# Side-chain replacements in a minibinder against a DjlA domain protein

The target is Co-chaperone DjlA N-terminal domain-containing protein.

Target sequence: MFMDLLTRLMGDTAAPIDRDDAELAIAALLVRLARADDHYDQAERDRIEQVLSRRGLTAAEAAARRAQAEALEAEASDTVRFTRQIKDRIALEDRRAVLAALWEVAYADNSRDADEDSLIRLVSSLLGMTDRESAEIRQQVLARTGLEP

Starting binder: SAELEENRRRLERIRRLLRAIDRLERKIERAMAGLRAMGSGGAIQRALSILAALRWVLAFLRPILEYGDGMLQEEVERLEREERARQ

Backbone model:
Amino acid sequence: MFMDLLTRLMGDTAAPIDRDDAELAIAALLVRLARADDHYDQAERDRIEQVLSRRGLTAAEAAARRAQAEALEAEASDTVRFTRQIKDRIALEDRRAVLAALWEVAYADNSRDADEDSLIRLVSSLLGMTDRESAEIRQQVLARTGLEP
Amino acid sequence: SAELEENRRRLERIRRLLRAIDRLERKIERAMAGLRAMGSGGAIQRALSILAALRWVLAFLRPILEYGDGMLQEEVERLEREERARQ
Repeated sequence: MFMDLLTRLMGDTAAPIDRDDAELAIAALLVRLARADDHYDQAERDRIEQVLSRRGLTAAEAAARRAQAEALEAEASDTVRFTRQIKDRIALEDRRAVLAALWEVAYADNSRDADEDSLIRLVSSLLGMTDRESAEIRQQVLARTGLEP
Repeated sequence: SAELEENRRRLERIRRLLRAIDRLERKIERAMAGLRAMGSGGAIQRALSILAALRWVLAFLRPILEYGDGMLQEEVERLEREERARQ
């Protein structure tokens, strides 16, 4: 399943500080995603470049970034951006605080939106939280805002 | 066909998620602007840092969902052509 694969791939990606590092990390993740089903061809390269162009790169810049990401993804697979030991050391409270803040922002206008709820559940899964943990946090936020479940 | 309808539903779901990202990003920006207007104390800076991390997570998700949108759009178009060829 595309979404399950996406969750596994993103769960190990470190957040970059610098915009150029961020764009390269995004490109590298797209390359890894495209390679996941053993079919990495020109259509996949074109699709990656199209996504990168939407982020403000010219066509030439997008092609160069895609090629750079291919080289990076091939050379430093286990040590690039995927530090499982760091992820395992992130305290559950830090992840809970981030998720609670996201629910609070979503409900700040005293409304519920099913698509925002779905997106936040996706983010929760990417942060490595169980459905139970995520539901507990959501209920706590709803109780504070007075919105019905 | 059942396969075509399923892929149309998945494509619509991705598009709804992309629109939800847009809405949440705007809500986060408003929250950050409000915090900046309140001052620059340590608690405000911590809240801004959390909101910046949230913005980054959403910005990271967007290109990945856009990739999925392109992939599913092509599959839907292929299946539509196949269904018309059978009629």

Every structure and binding outcome here is computed, not measured.

## Round 1: R23E, L61P and E74Y

Introduced together into this binder, R23E, L61P and E74Y are a predicted setback for binding. In the starting binder, Arg23 on helix 1 forms salt bridges with target Asp113 and Glu116. On helix 2, Leu61 rests against target Leu126 and Glu74 pairs with target Arg47.

The variant cannot be placed reliably. Charge repulsion at position 23 and a helix-breaking proline are both plausible causes, but neither is tested alone. The start remains the running best.

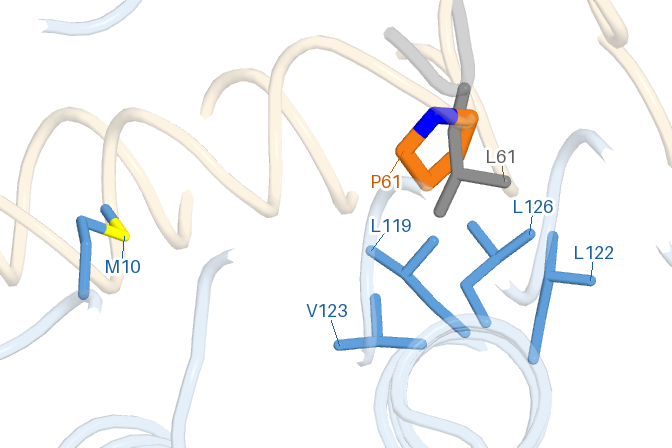
L61P near target Leu119, Leu122, Val123 and Leu126, with the old side chain gray, the new one orange and target residues blue. Each close-up shows one of several predicted models, with close polar atoms joined by dashes; the text goes by what most predictions agree on, which may be fewer bonds.

## Round 2: R13H, K27Y and Y67K

After R13H, K27Y and Y67K, the binder shows a large predicted loss in affinity relative to the running best. Binder Arg13 only grazes target Ser118, but Lys27 pairs with target Asp109 and Glu116, and Tyr67 lies against target Leu30, Leu33, Ala34, Arg47 and Ile48. No trustworthy complex emerges. Disturbing both helices at once may account for the size of the loss, and the set is dropped.

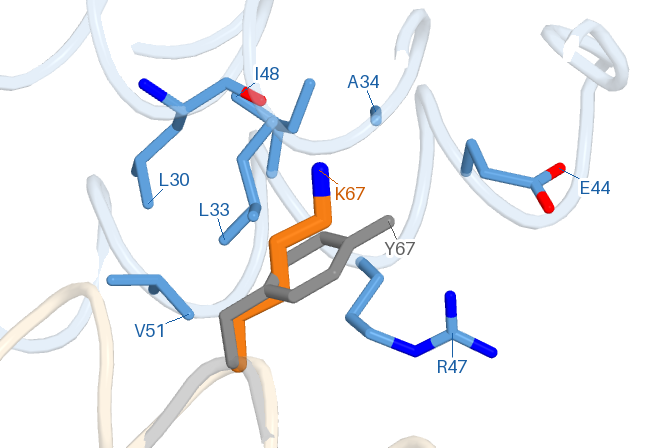
Y67K, with the variant laid onto the earlier pose, near target Leu30, Leu33, Ala34, Arg47 and Ile48.

## Round 3: F60W

When it comes to F60W, predicted binding stays about where it was. On binder helix 2, Phe60 touches target Thr13, Ile26 and Leu29, whereas the tryptophan touches Ile26 and Ile86. Binder Trp56 also gains target Ala22, while Tyr67 loses its hydrogen bond to target Arg47. The larger ring seems to trade one set of contacts for a comparable one, and Phe60 stays.

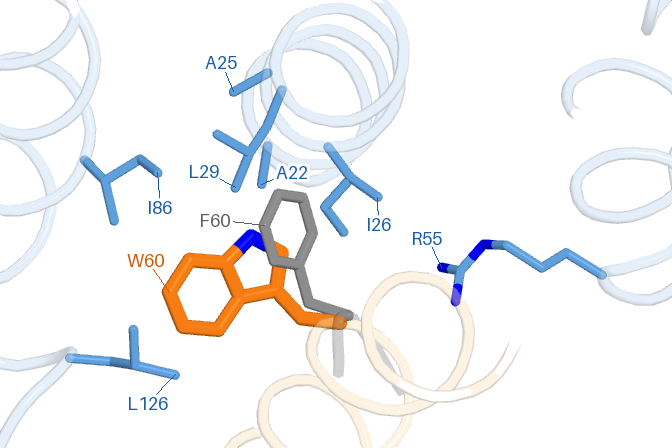
F60W among target Ala22, Ile26, Leu29 and Ile86.

## Round 4: L54K

In this model, L54K appears to leave the binder worse at binding the target. Leu54, on helix 2, sits against a nonpolar patch formed by target Val98, Ala101 and Leu102. The variant's placement is uncertain, but a lysine here would presumably have to shed water with no acidic partner in that patch to compensate. The leucine is retained.

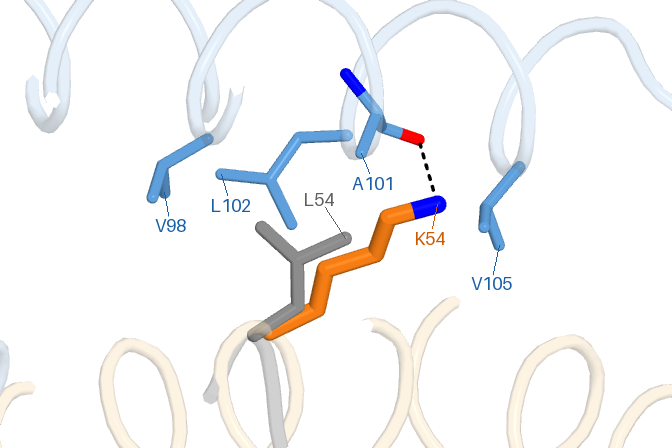
L54K beside target Val98, Ala101, Leu102 and Val105.

## Round 5: Y67R

Per the model, Y67R probably does little to alter affinity. The binder shifts, and its Arg67 touches target Ile26, close to the like charge of target Arg19. The tyrosine's contacts disappear, as do binder Pro63's contact with target Ile26 and binder Glu74's salt bridge. These losses do not explain an even result, though the shifted pose may compensate. Tyr67 stays.

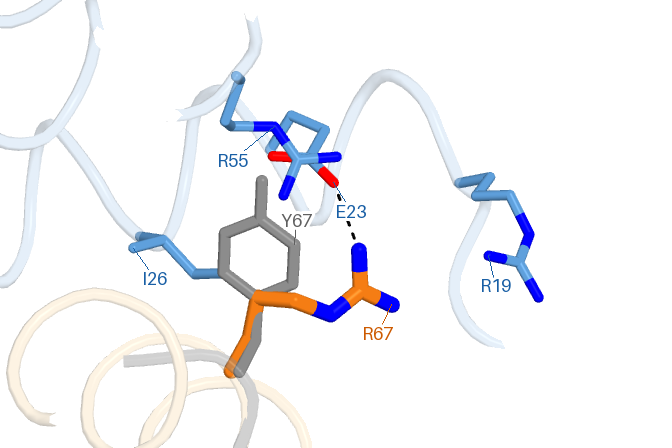
Y67R, with the old binder laid onto the new pose, near target Arg19, Glu23, Ile26 and Arg55.

## Round 6: K27H

For K27H, the affinity prediction points down. Lys27, on binder helix 1, lies along target Val105 and Ala106, donates a hydrogen bond to the Ala106 backbone, and pairs with Asp109 and Glu116. The variant gives no dependable structure, but histidine is shorter and mostly uncharged, so it likely serves those carboxylates poorly. The lysine's removal may have contributed in round 2 as well. The running best is unchanged.

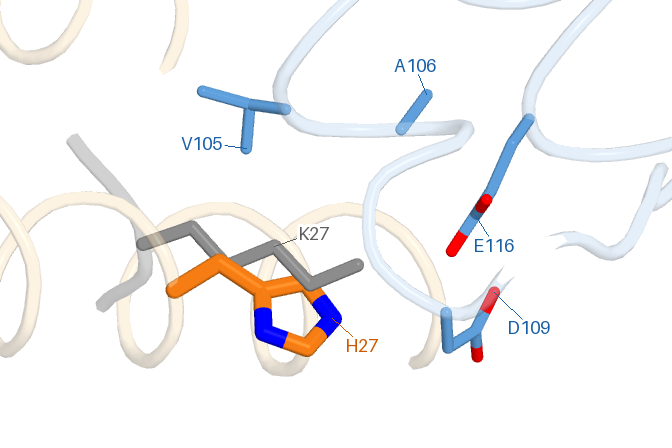
K27H beside target Val105, Ala106, Asp109 and Glu116.

## Round 7: M71Q

Introduced into this binder, M71Q is a roughly neutral change for predicted binding. Met71, on helix 2, leans on target Arg47, while the glutamine hydrogen-bonds to target Asp37. Binder Tyr67 also moves its hydrogen bond from target Arg47 to Glu44. This charged stretch of surface apparently accepts either packing or a polar contact, and Met71 is kept.

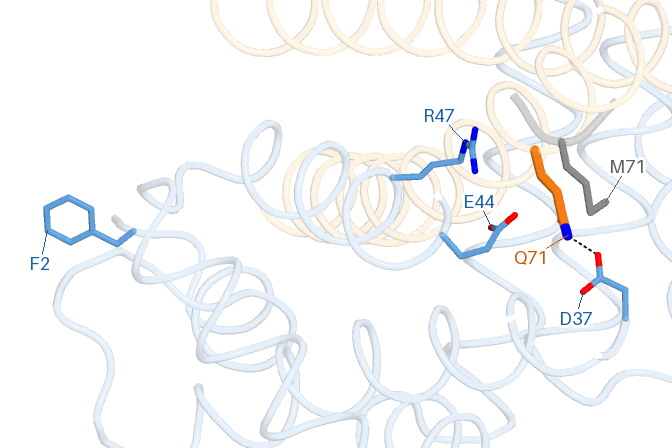
M71Q near target Phe2, Asp37, Glu44 and Arg47.

## Round 8: R16Y

After R16Y, the binder is expected to lose affinity relative to the running best. Arg16, on helix 1, both lies against target Asp115 and forms a salt bridge with it. Where the tyrosine would sit is unresolved, but it cannot supply a positive charge, so the missing ion pair is the likeliest reason. Arg16 stays.

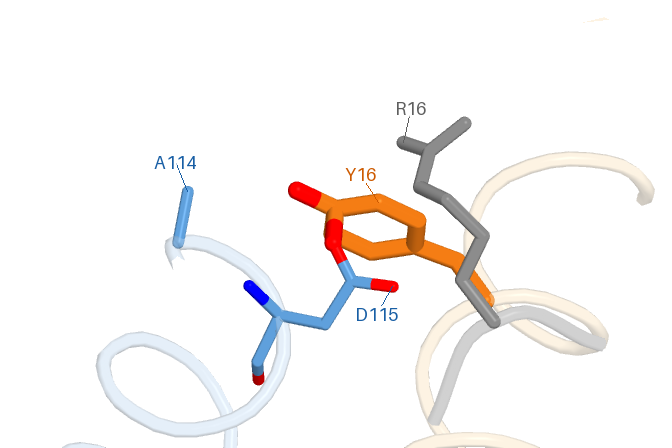
R16Y beside target Ala114 and Asp115.

## Round 9: W56Y

With W56Y, modelled binding remains much where it was. Trp56, on binder helix 2, touches target Pro16, while the tyrosine meets target Met1 and Phe2. Either ring finds a partner near the start of the target chain, which suggests a loose fit with little preference between them. The starting design is still the running best.

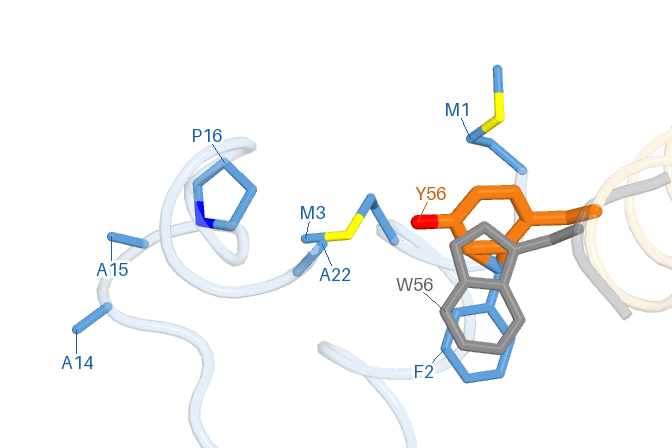
W56Y with target Met1, Phe2, Met3, Pro16 and Ala22.

## Round 10: R10E

In this model, R10E appears to leave the binder far better at binding the target. Arg10, on helix 1, has no persistent partner on the target. The glutamate hydrogen-bonds to the backbone of target Met1, Phe2 and Met3 and nestles against Met3. Nearby, binder Arg13 gains target Met3, and binder Ile14 gains target Phe2 and Met3, although Tyr67 loses its hydrogen bond to target Arg47.

A target helix begins here, and the exposed amide groups of a first turn suit a carboxylate much better than an arginine. Glu10 probably caps that helix and helps settle its hydrophobic side chains against the binder. This variant becomes the running best.

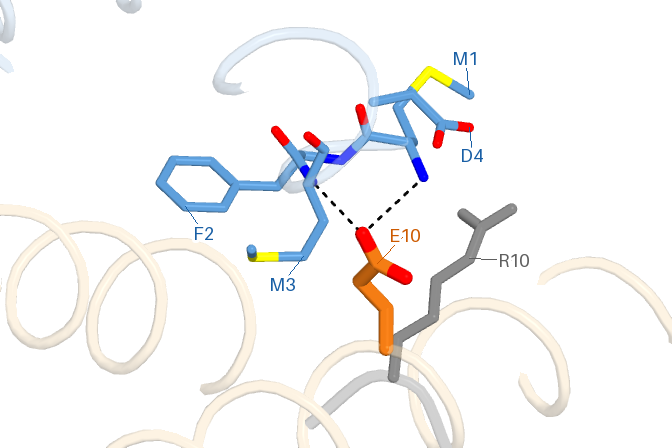
R10E beside target Met1, Phe2, Met3 and Asp4.

## Round 11: L54A

Per the model, L54A probably boosts affinity for the target. In the running best, Leu54 touches target Val98 and Leu102, and alanine keeps only Leu102. Binder Leu24 exchanges target Leu102 for Ile120, binder Ile50 gains target Asp94, and binder Trp56 loses target Arg19.

A smaller side chain may let the neighbouring residues seat more comfortably. Taken with the lysine result, this suggests a position suited to something small and nonpolar. Ala54 is carried forward with Glu10.

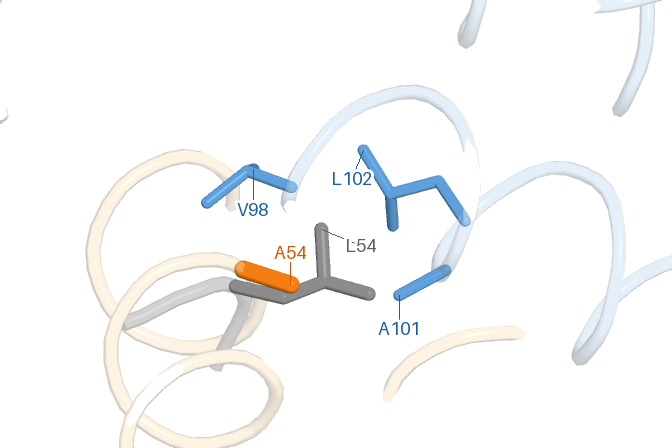
L54A against target Val98, Ala101 and Leu102.

## Round 12: L17W

For L17W, the affinity prediction is essentially flat. Leu17, on binder helix 1, contacts target Met3, Ser118 and Leu119. Tryptophan keeps these, reaches Leu122 and hydrogen-bonds to Ser118, while binder Phe60 gains target Phe82.

However, binder Glu6, Arg13 and Leu24 lose target Met1, Met3 and Leu119, respectively, and binder Glu74 approaches the like charge of target Glu44. The gains and costs seem to cancel, so Leu17 stays.

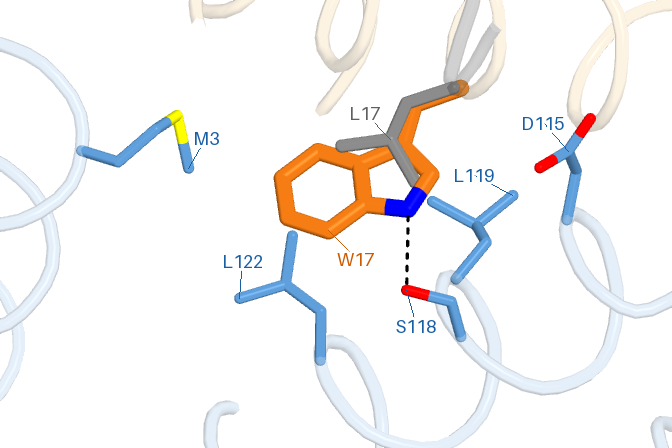
L17W among target Met3, Ser118, Leu119 and Leu122.

## Round 13: I14V, K27R and E74S

Introduced together, I14V, K27R and E74S are a predicted improvement for binding. Binder Val14 still touches target Phe2 and Met3, and Arg27 reproduces the lysine's contacts, including the salt bridges to target Asp109 and Glu116. Ser74 gives up the salt bridge to target Arg47, and binder Leu24 loses target Leu119.

The contacts do not explain the gain. Arginine's broad guanidinium group might engage the carboxylates better, but no replacement can be credited alone. All three enter the running best.

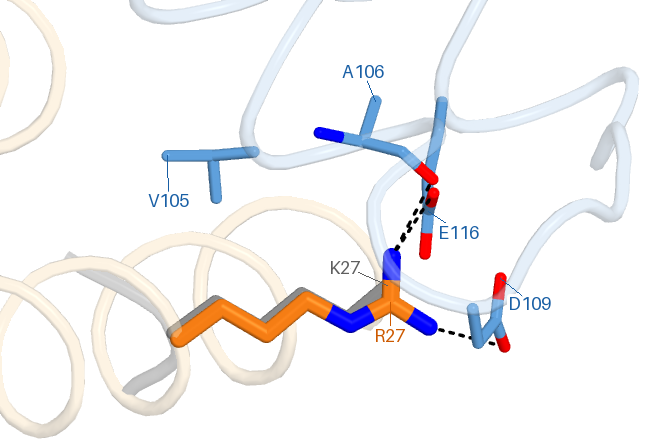
K27R beside target Val105, Ala106, Asp109 and Glu116.

## Round 14: E10L, A54M and G68K

After E10L, A54M and G68K, computed affinity falls far below that of the running best. No reliable arrangement is available to inspect. A leucine side chain cannot make Glu10's hydrogen bond to the target Met3 backbone, methionine restores bulk beside target Leu102, and lysine adds a long, charged chain where Gly68 only brushes target Phe2. The first two run against the preferences of rounds 10 and 11, but each one's share is unknown. None is kept.

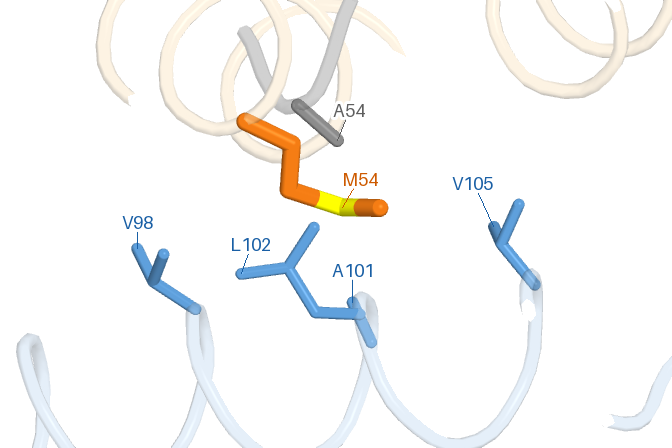
A54M near target Val98, Ala101, Leu102 and Val105.

## Round 15: E10Q, R27K and V57I

When it comes to E10Q, R27K and V57I, predicted binding gets worse. Binder Gln10 and Lys27 keep their predecessors' contacts, and Ile57, on helix 2, extends from target Val123 to Ile90 and Leu127 as well. Binder Leu24 and Tyr67 gain target Leu119 and Ala34, respectively, but Val14 loses target Met3 and Phe60 loses target Ala25 and Leu126.

A neutral amide may cap the helix less well, lysine may be the weaker partner, or isoleucine may crowd its neighbours. The effects cannot be separated, and the set is dropped.

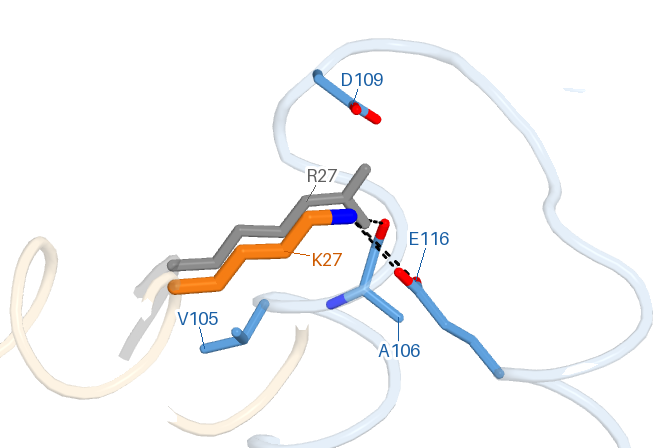
R27K beside target Val105, Ala106, Asp109 and Glu116.

## Round 16: I28L

In this model, I28L appears to leave the binder no better or worse at binding the target. Either side chain reaches from helix 1 to target Val105. With leucine, binder Leu24 also touches that valine and Arg27 hydrogen-bonds to its backbone, without evident benefit. The site seems indifferent to where the side chain branches, and Ile28 stays.

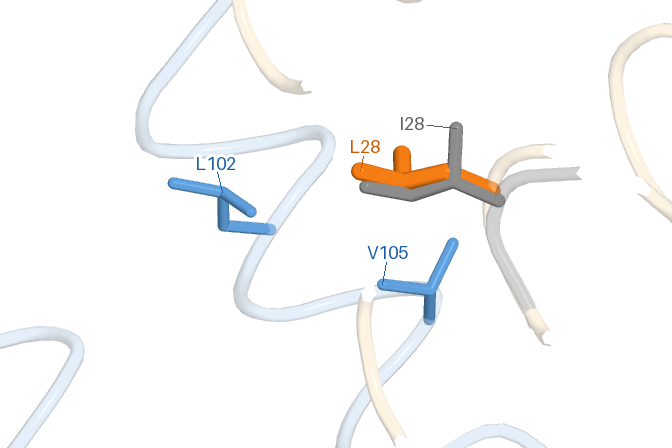
I28L beside target Leu102 and Val105.

## The final design and what the target wants

The best design overall is that of round 13, which carries R10E, I14V, K27R, L54A and E74S and is predicted to bind far better than the start.

Final binder: SAELEENRRELERVRRLLRAIDRLERRIERAMAGLRAMGSGGAIQRALSILAAARWVLAFLRPILEYGDGMLQSEVERLEREERARQ

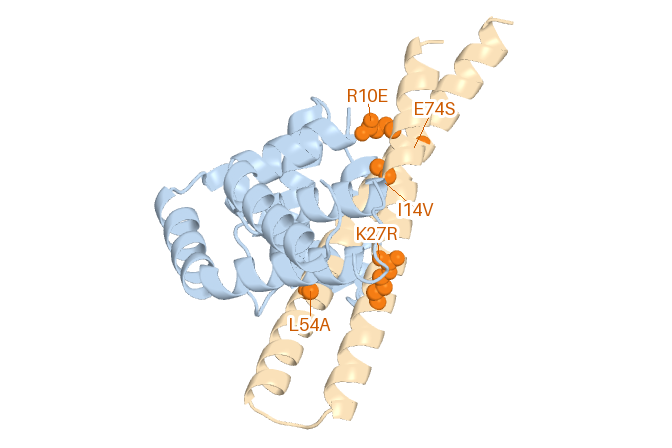
The whole final complex, with the target pale blue, the binder pale orange and the side chains that differ from the start as orange spheres.

On binder helix 1, the predictions favor well-placed charges. Glutamate at position 10, facing the target's N-terminal backbone, gives the largest gain of any single replacement. Arginine at 16 and a long, positive side chain at 27 meet target Asp115 and the Asp109–Glu116 pair, respectively. Binder Arg23 serves the same acidic region, though it is never changed alone. Among these charges, binder Val14, Leu17, Ala20, Ile21, Leu24 and Ile28 supply nonpolar packing.

On helix 2, the predictions favor a small, nonpolar residue at 54, against target Leu102, within a largely hydrophobic face that includes binder Val57, Leu58, Phe60, Leu61, Ile64 and Tyr67. Positions 56 and 60 accept another aromatic, and 67 and 71 each tolerate a polar replacement, although arginine at 67 shifts the pose.

They argue against removing the positive charge at 16 or 27 and against lysine at 54. Acid at 23, proline at 61 and loss of the glutamate at 10 are also suspect, though only from combined replacements. Extra bulk at 17 or 60 brings no predicted advantage, even where it makes new contacts.